# Nanobody design against a Planctomycetota plasmid stabilization system protein

Target sequence: MTYRVVVTGPAKHDIRSNLRWWAENRSAEEANRWFLGIEHEIASLQTMPLRHSLAEEAGLMVVEIRQMPFGLGRRPSHRVLYAVKDDEVIVYRVRAIRQSALSLEELQG

Starting nanobody, numbered sequentially along the chain: QVQLQESGGGLVEAGGSLRLSCLGSGLTSSIDAMGWFRQAPGKEREFVASIFTEDGYTNYADSVKGRFTISRDNAKNTVYLQMSSLKPEDTAVYYCAGNVNFRFTVWGQGTQVTVSS

Here is the predicted structure of the unmutated complex.
Amino acid sequence: MTYRVVVTGPAKHDIRSNLRWWAENRSAEEANRWFLGIEHEIASLQTMPLRHSLAEEAGLMVVEIRQMPFGLGRRPSHRVLYAVKDDEVIVYRVRAIRQSALSLEELQG
Amino acid sequence: QVQLQESGGGLVEAGGSLRLSCLGSGLTSSIDAMGWFRQAPGKEREFVASIFTEDGYTNYADSVKGRFTISRDNAKNTVYLQMSSLKPEDTAVYYCAGNVNFRFTVWGQGTQVTVSS
């Protein structure tokens, strides 16, 4: 069972902004590792995308919003917010784990 | 459906310059970022430089900052790596990489750069 993974414009913007933060505040090497790592984890959603728990945002849309944690070390630093609809996985946002829950408008950009 | 082809490698004396090119073909509108990696014999592939398609933001490994410049010609779907002040430790196979829809990375075949002392 393989799903088509779609990364939305707002999610792409979040990824670029986070990579820039890593490059400017940590190192270019860590930024690249984060970028390739999150790319790999997002691609993994093409199989068994329902394995991750619902996000706090889950009540904002007709489809349930799930969250996938990601980080370079043992502790996650970010969460990927996505929904599963038909044969697609739609990635809406990428946020730091400690940021507050999104409104519907913020979730969609 | 995206293919990348590097060119411009070769032998150069220390302190010299080279310009690498990477031509993208196929569904290149799906490429969100392009970059360069390198791999010396017996070592792991390491990041060199990258550039985002949307805003042109560039990122460089500390070992090449100030010596290498990445640039992109959007009209030709081509990314360049201008290398100057080359050192023997820059000797490696250089790979072009393209990130497709933030989901996976396409790699070129690589081009050899050899810097003699």

All structures and outcomes here are computed predictions, untested by experiment.

Variant 1. Swap in Ala33Leu and the binder is predicted to bind much like the starting design, which remains the template. In CDR1, alanine has no steady contact, whereas leucine reaches target Phe35. Binder Phe52 loses its own contact with that ring, so the gain may amount to an exchange.

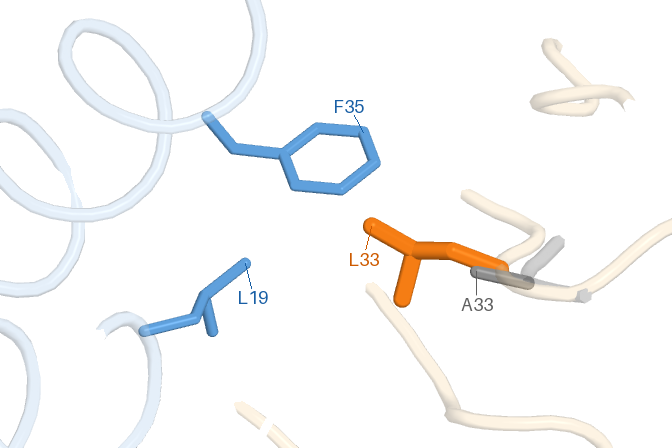
Ala33Leu beside target Leu19 and Phe35, with the old side chain gray, the new one orange and target residues blue. Throughout, dashed lines are the polar contacts of just the one model drawn; only those that persist from model to model count as bonds in the text.

Variant 2. Provided Ala33Leu, Phe52Trp and Tyr57Phe are present together, the binder's predicted hold tightens greatly, and this becomes the template. Leu33 now meets both Leu19 and Phe35 of the target. In CDR2, Trp52 trades target Leu19 for Ile15 while keeping Arg16 and Phe35, and Phe57 extends from target Arg20 to Arg16 and Leu19. The three plausibly cover this hydrophobic helical surface better together, though this variant cannot apportion the credit.

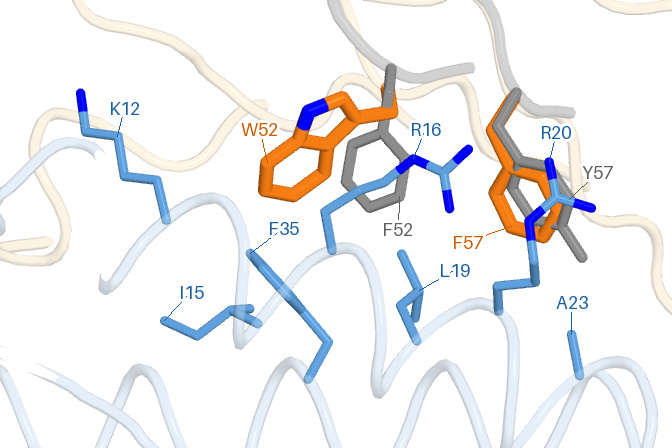
Phe52Trp and Tyr57Phe near target Ile15, Arg16, Leu19, Arg20 and Phe35.

Variant 3. All told, the Trp52Asp, Glu54Ser and Phe102Val variant is modelled to bind far more weakly. No reliable complex emerges. In the template, Glu54 hydrogen-bonds to target His13, and CDR3's Phe102 lies against target Val7, Lys12, Ile15, Phe35, Glu39 and Ile42. Removing two large rings probably strips out much of the nonpolar contact.

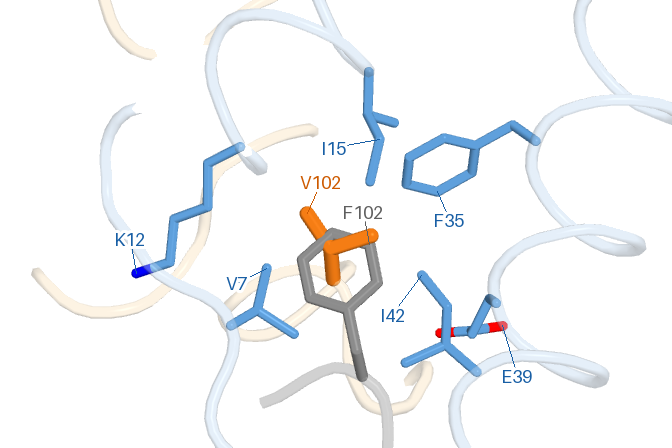
Phe102Val among target Val7, Lys12, Ile15, Phe35, Glu39 and Ile42.

Variant 4. With Asp32Glu, binding is expected to fall far below the template's. Both acids at this CDR1 position touch target Lys12 and form a salt bridge with it, so the local contacts do not explain the drop. The extra methylene may nudge the binder, since Phe57 leaves target Leu19 and Phe102 leaves target Glu39.

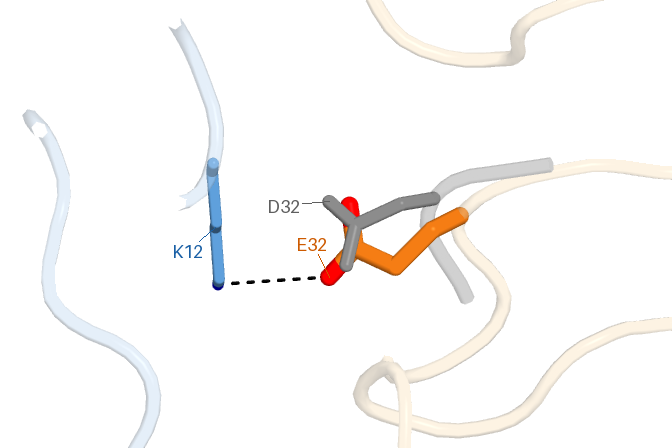
Asp32Glu beside target Lys12.

Variant 5. Swap in Asp55Glu, Asn99Met and Phe102Tyr and the predicted binder ends up far weaker. The template's Asp55 pairs with target Arg16, and its Asn99 rests on target Phe35, but the variant cannot be placed with confidence. A hydroxyl may suit the largely nonpolar surroundings of position 102 poorly, although either longer side chain could also be responsible.

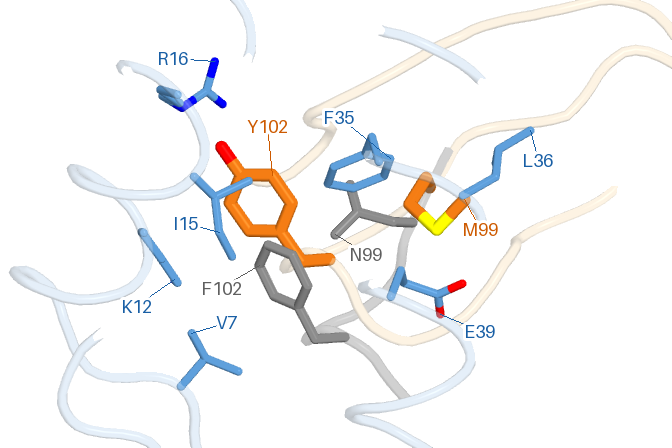
Phe102Tyr and Asn99Met near target Val7, Ile15, Phe35 and Glu39.

Variant 6. Provided Phe57Asp is present, the modelled hold loosens greatly. Aspartate forms salt bridges with target Arg16 and Arg20, but gives up the ring's packing against them and target Leu19. Binder Leu33 also loses Leu19. Exposed charge pairs compete with water and apparently cannot replace this nonpolar cover.

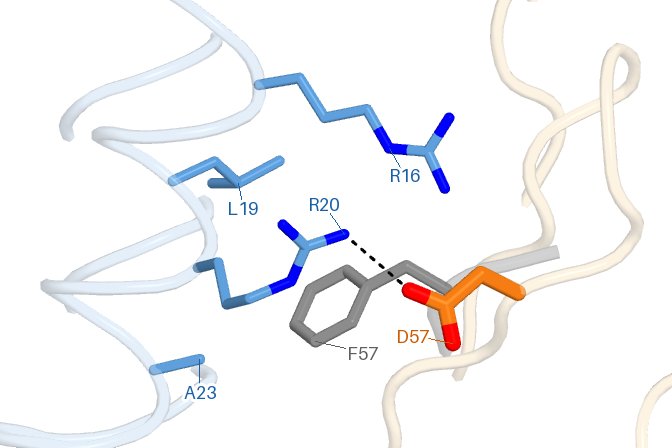
Phe57Asp near target Arg16, Leu19, Arg20 and Ala23.

Variant 7. All told, the Trp52Phe, Phe104His and Thr105His variant is predicted to bind far more weakly. In CDR3, His104 gains a backbone hydrogen bond to target Glu39, which Phe104 only grazes. His105 hydrogen-bonds to Glu39 as threonine does and adds packing on target Phe35, Leu36 and Glu39. However, Phe52 reaches only target Arg16 and Leu19, and its loss of Ile15 and Phe35 may outweigh those additions.

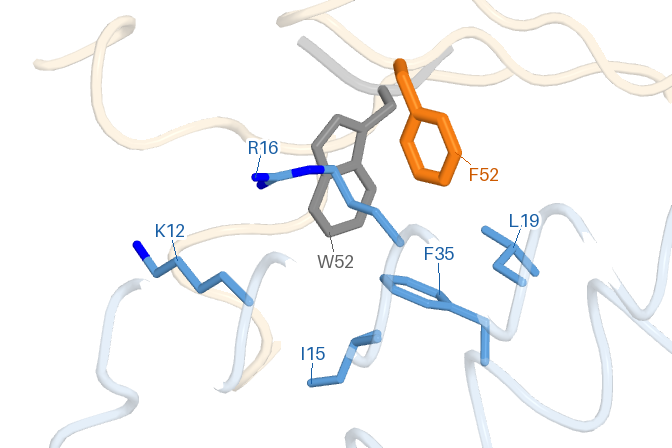
Trp52Phe near target Ile15, Arg16, Leu19 and Phe35.

Variant 8. With Phe57Tyr, Asn59Arg and Phe102Arg, binding is expected to decrease sharply. The binding arrangement is too uncertain to read. The template's Asn59, in CDR2, hydrogen-bonds to the backbone of target Ala28, a close fit that arginine might disrupt. Arg102 would also bring positive charge into a nonpolar site beside target Lys12.

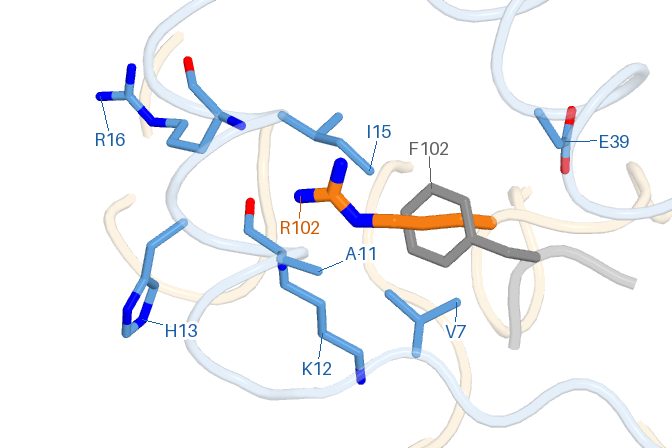
Phe102Arg, laid onto the template's pose, near target Val7, Lys12, Ile15 and Glu39.

Variant 9. Swap in Phe57Met, Asn59Asp and Phe102Leu and the binder is computed to be far weaker. No dependable pose is found. Methionine and leucine are hydrophobic but lack the flat faces that the template sets against target Leu19 and Phe35. Asp59, meanwhile, cannot donate a side-chain hydrogen bond near target Ala28. Any of these could contribute.

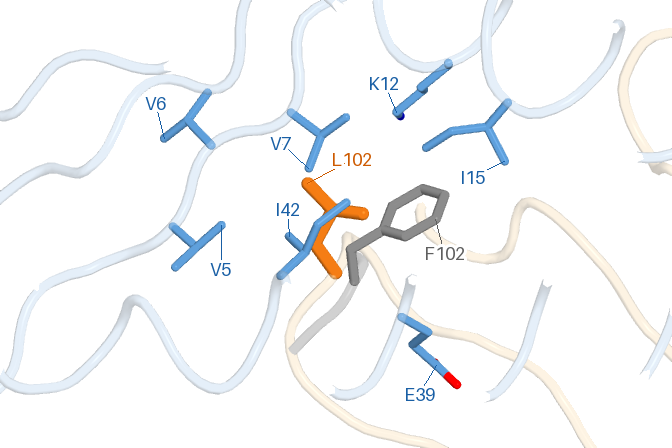
Phe102Leu, laid onto the template's pose, near target Val7, Ile15, Glu39 and Ile42.

Variant 10. Provided Thr105Tyr is present, the predicted hold tightens, and this variant becomes the template. Threonine's hydrogen bond to target Glu39 gives way to a ring lying against target Leu36 and Glu39. Binder Trp52 also picks up target Lys12. Covering the helix here seems worth more than the polar bond.

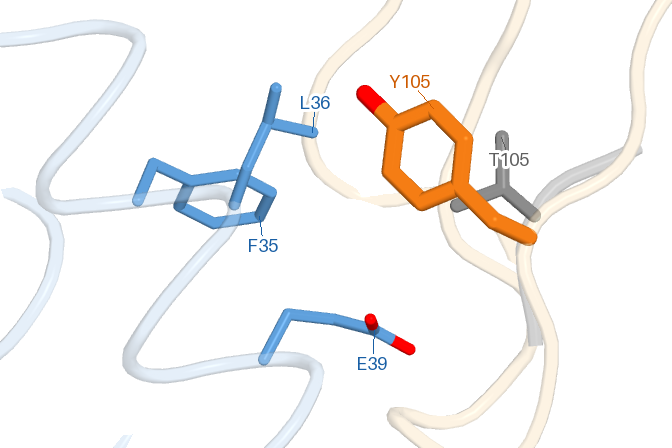
Thr105Tyr near target Phe35, Leu36 and Glu39.

Variant 11. All told, the Tyr105Ser variant is modelled to bind more weakly, so tyrosine stays. Serine restores the hydrogen bond to target Glu39 but loses the packing on it and on Leu36, while Trp52 lets go of target Lys12. This supports the inference that a broad side chain serves better here than a small hydroxyl-bearing one.

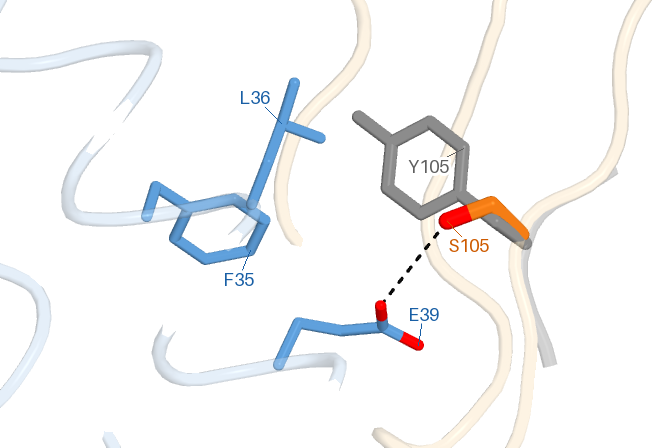
Tyr105Ser near target Phe35, Leu36 and Glu39.

Variant 12. With Trp52Phe alone, binding is expected to drop steeply. Tryptophan spans target Lys12, Ile15, Arg16 and Phe35, whereas phenylalanine touches only Arg16 and Leu19. Framework residues Phe37 and Phe47 also lose target Asn32 and Ala28, respectively. The larger indole appears to seat the whole binder, and its removal could by itself account for variant 7.

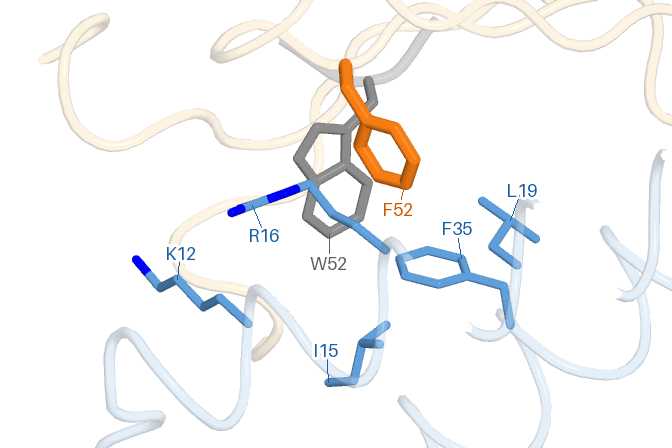
Trp52Phe near target Lys12, Ile15, Arg16, Leu19 and Phe35.

Variant 13. Swap in Phe57Asp, Arg103Glu and Tyr105Met and the predicted binder ends up far weaker, with no trustworthy pose. In the template, CDR3's Arg103 hydrogen-bonds to the backbone of target Val5 and touches target Gln46 and Arg4, despite sharing the latter's charge. Glutamate might ease that repulsion but cannot donate the same bond. Phe57Asp is already costly alone, so the other two mutations cannot be judged.

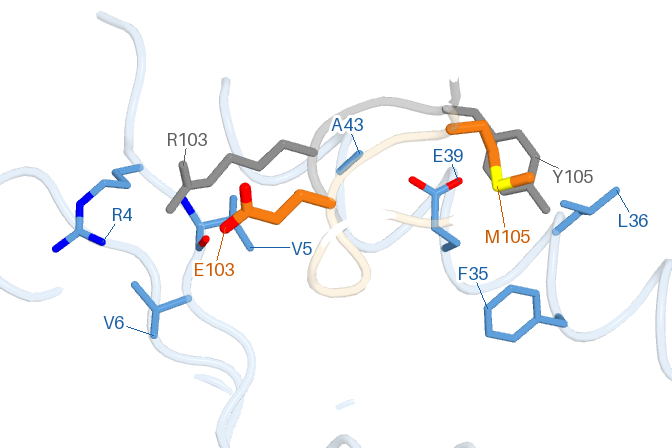
Arg103Glu and Tyr105Met near target Arg4, Val5, Leu36 and Glu39.

Variant 14. Provided Leu33Gly is present, the computed hold loosens greatly. Glycine makes no lasting contact where leucine meets target Leu19 and Phe35, and binder Trp52 loses target Lys12 and Ile15. New polar contacts elsewhere do not compensate. Although neutral in variant 1, leucine seems to support the tryptophan in this template; glycine's flexibility may add to the cost.

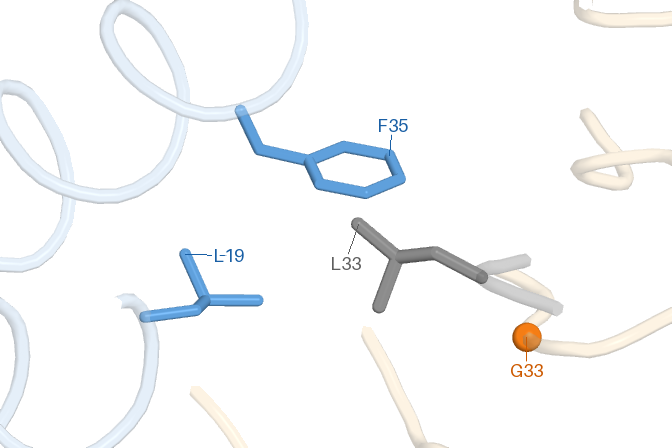
Leu33Gly beside target Leu19 and Phe35.

Variant 15. All told, the Leu33Tyr, Asn99Thr and Phe102Leu variant is predicted to bind far more weakly. Tyr33 keeps leucine's partners and adds a hydrogen bond to target Asn32, while Thr99 touches target Phe35 and Glu39 as asparagine does. Leu102 retains target Val7, Lys12 and Phe35 but loses Ile15, Glu39 and Ile42. An underfilled site there is a plausible cause, though it is not isolated.

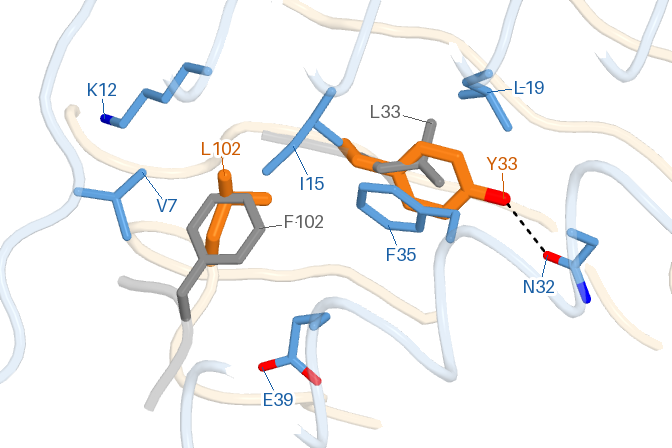
Phe102Leu and Leu33Tyr near target Val7, Ile15, Leu19, Asn32 and Phe35.

Variant 16. With Leu33Phe, Asp55Thr and Tyr105Val, binding is expected to decrease sharply. The model settles on no convincing complex. Phenylalanine may crowd the space by target Leu19 and Phe35, threonine cannot keep the salt bridge to target Arg16, and valine offers less surface to target Leu36. Their separate effects are unknown.

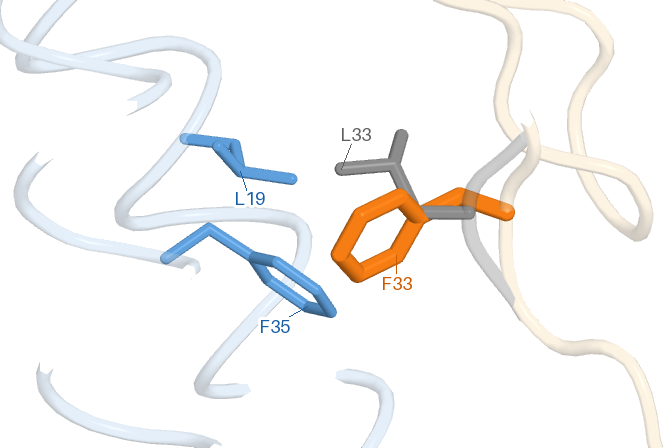
Leu33Phe, laid onto the template's pose, beside target Leu19 and Phe35.

The best design is variant 10, carrying Ala33Leu, Phe52Trp, Tyr57Phe and Thr105Tyr. Its interface is modelled with confidence, and its predicted binding is far stronger than the starting nanobody's.

Final sequence: QVQLQESGGGLVEAGGSLRLSCLGSGLTSSIDLMGWFRQAPGKEREFVASIWTEDGFTNYADSVKGRFTISRDNAKNTVYLQMSSLKPEDTAVYYCAGNVNFRFYVWGQGTQVTVSS

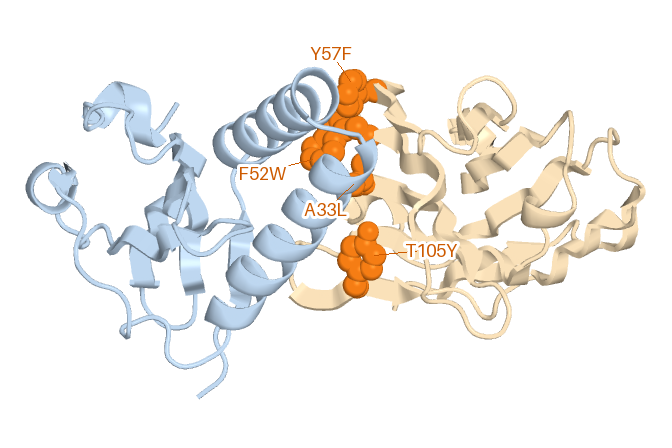
The final complex, with the target pale blue, the binder pale orange and side chains that differ from the start as orange spheres.

The predictions favor broad, closely fitted cover of the target's helical surface around Ile15, Leu19, Phe35 and Leu36. On the binder, this means tryptophan at 52, leucine beside it at 33, phenylalanine at 57 and tyrosine at 105. Phe102 also appears central, although it is only ever changed alongside other residues.

Around this core, the favored design pairs Asp32 with target Lys12, where the shorter acid is preferred. It also keeps Asp55 at target Arg16 and Arg103 at the backbone of target Val5, neither of which is tested alone. The predictions argue against shrinking the core side chains or trading their packing for salt bridges and hydrogen bonds, even where a charged target residue lies within reach.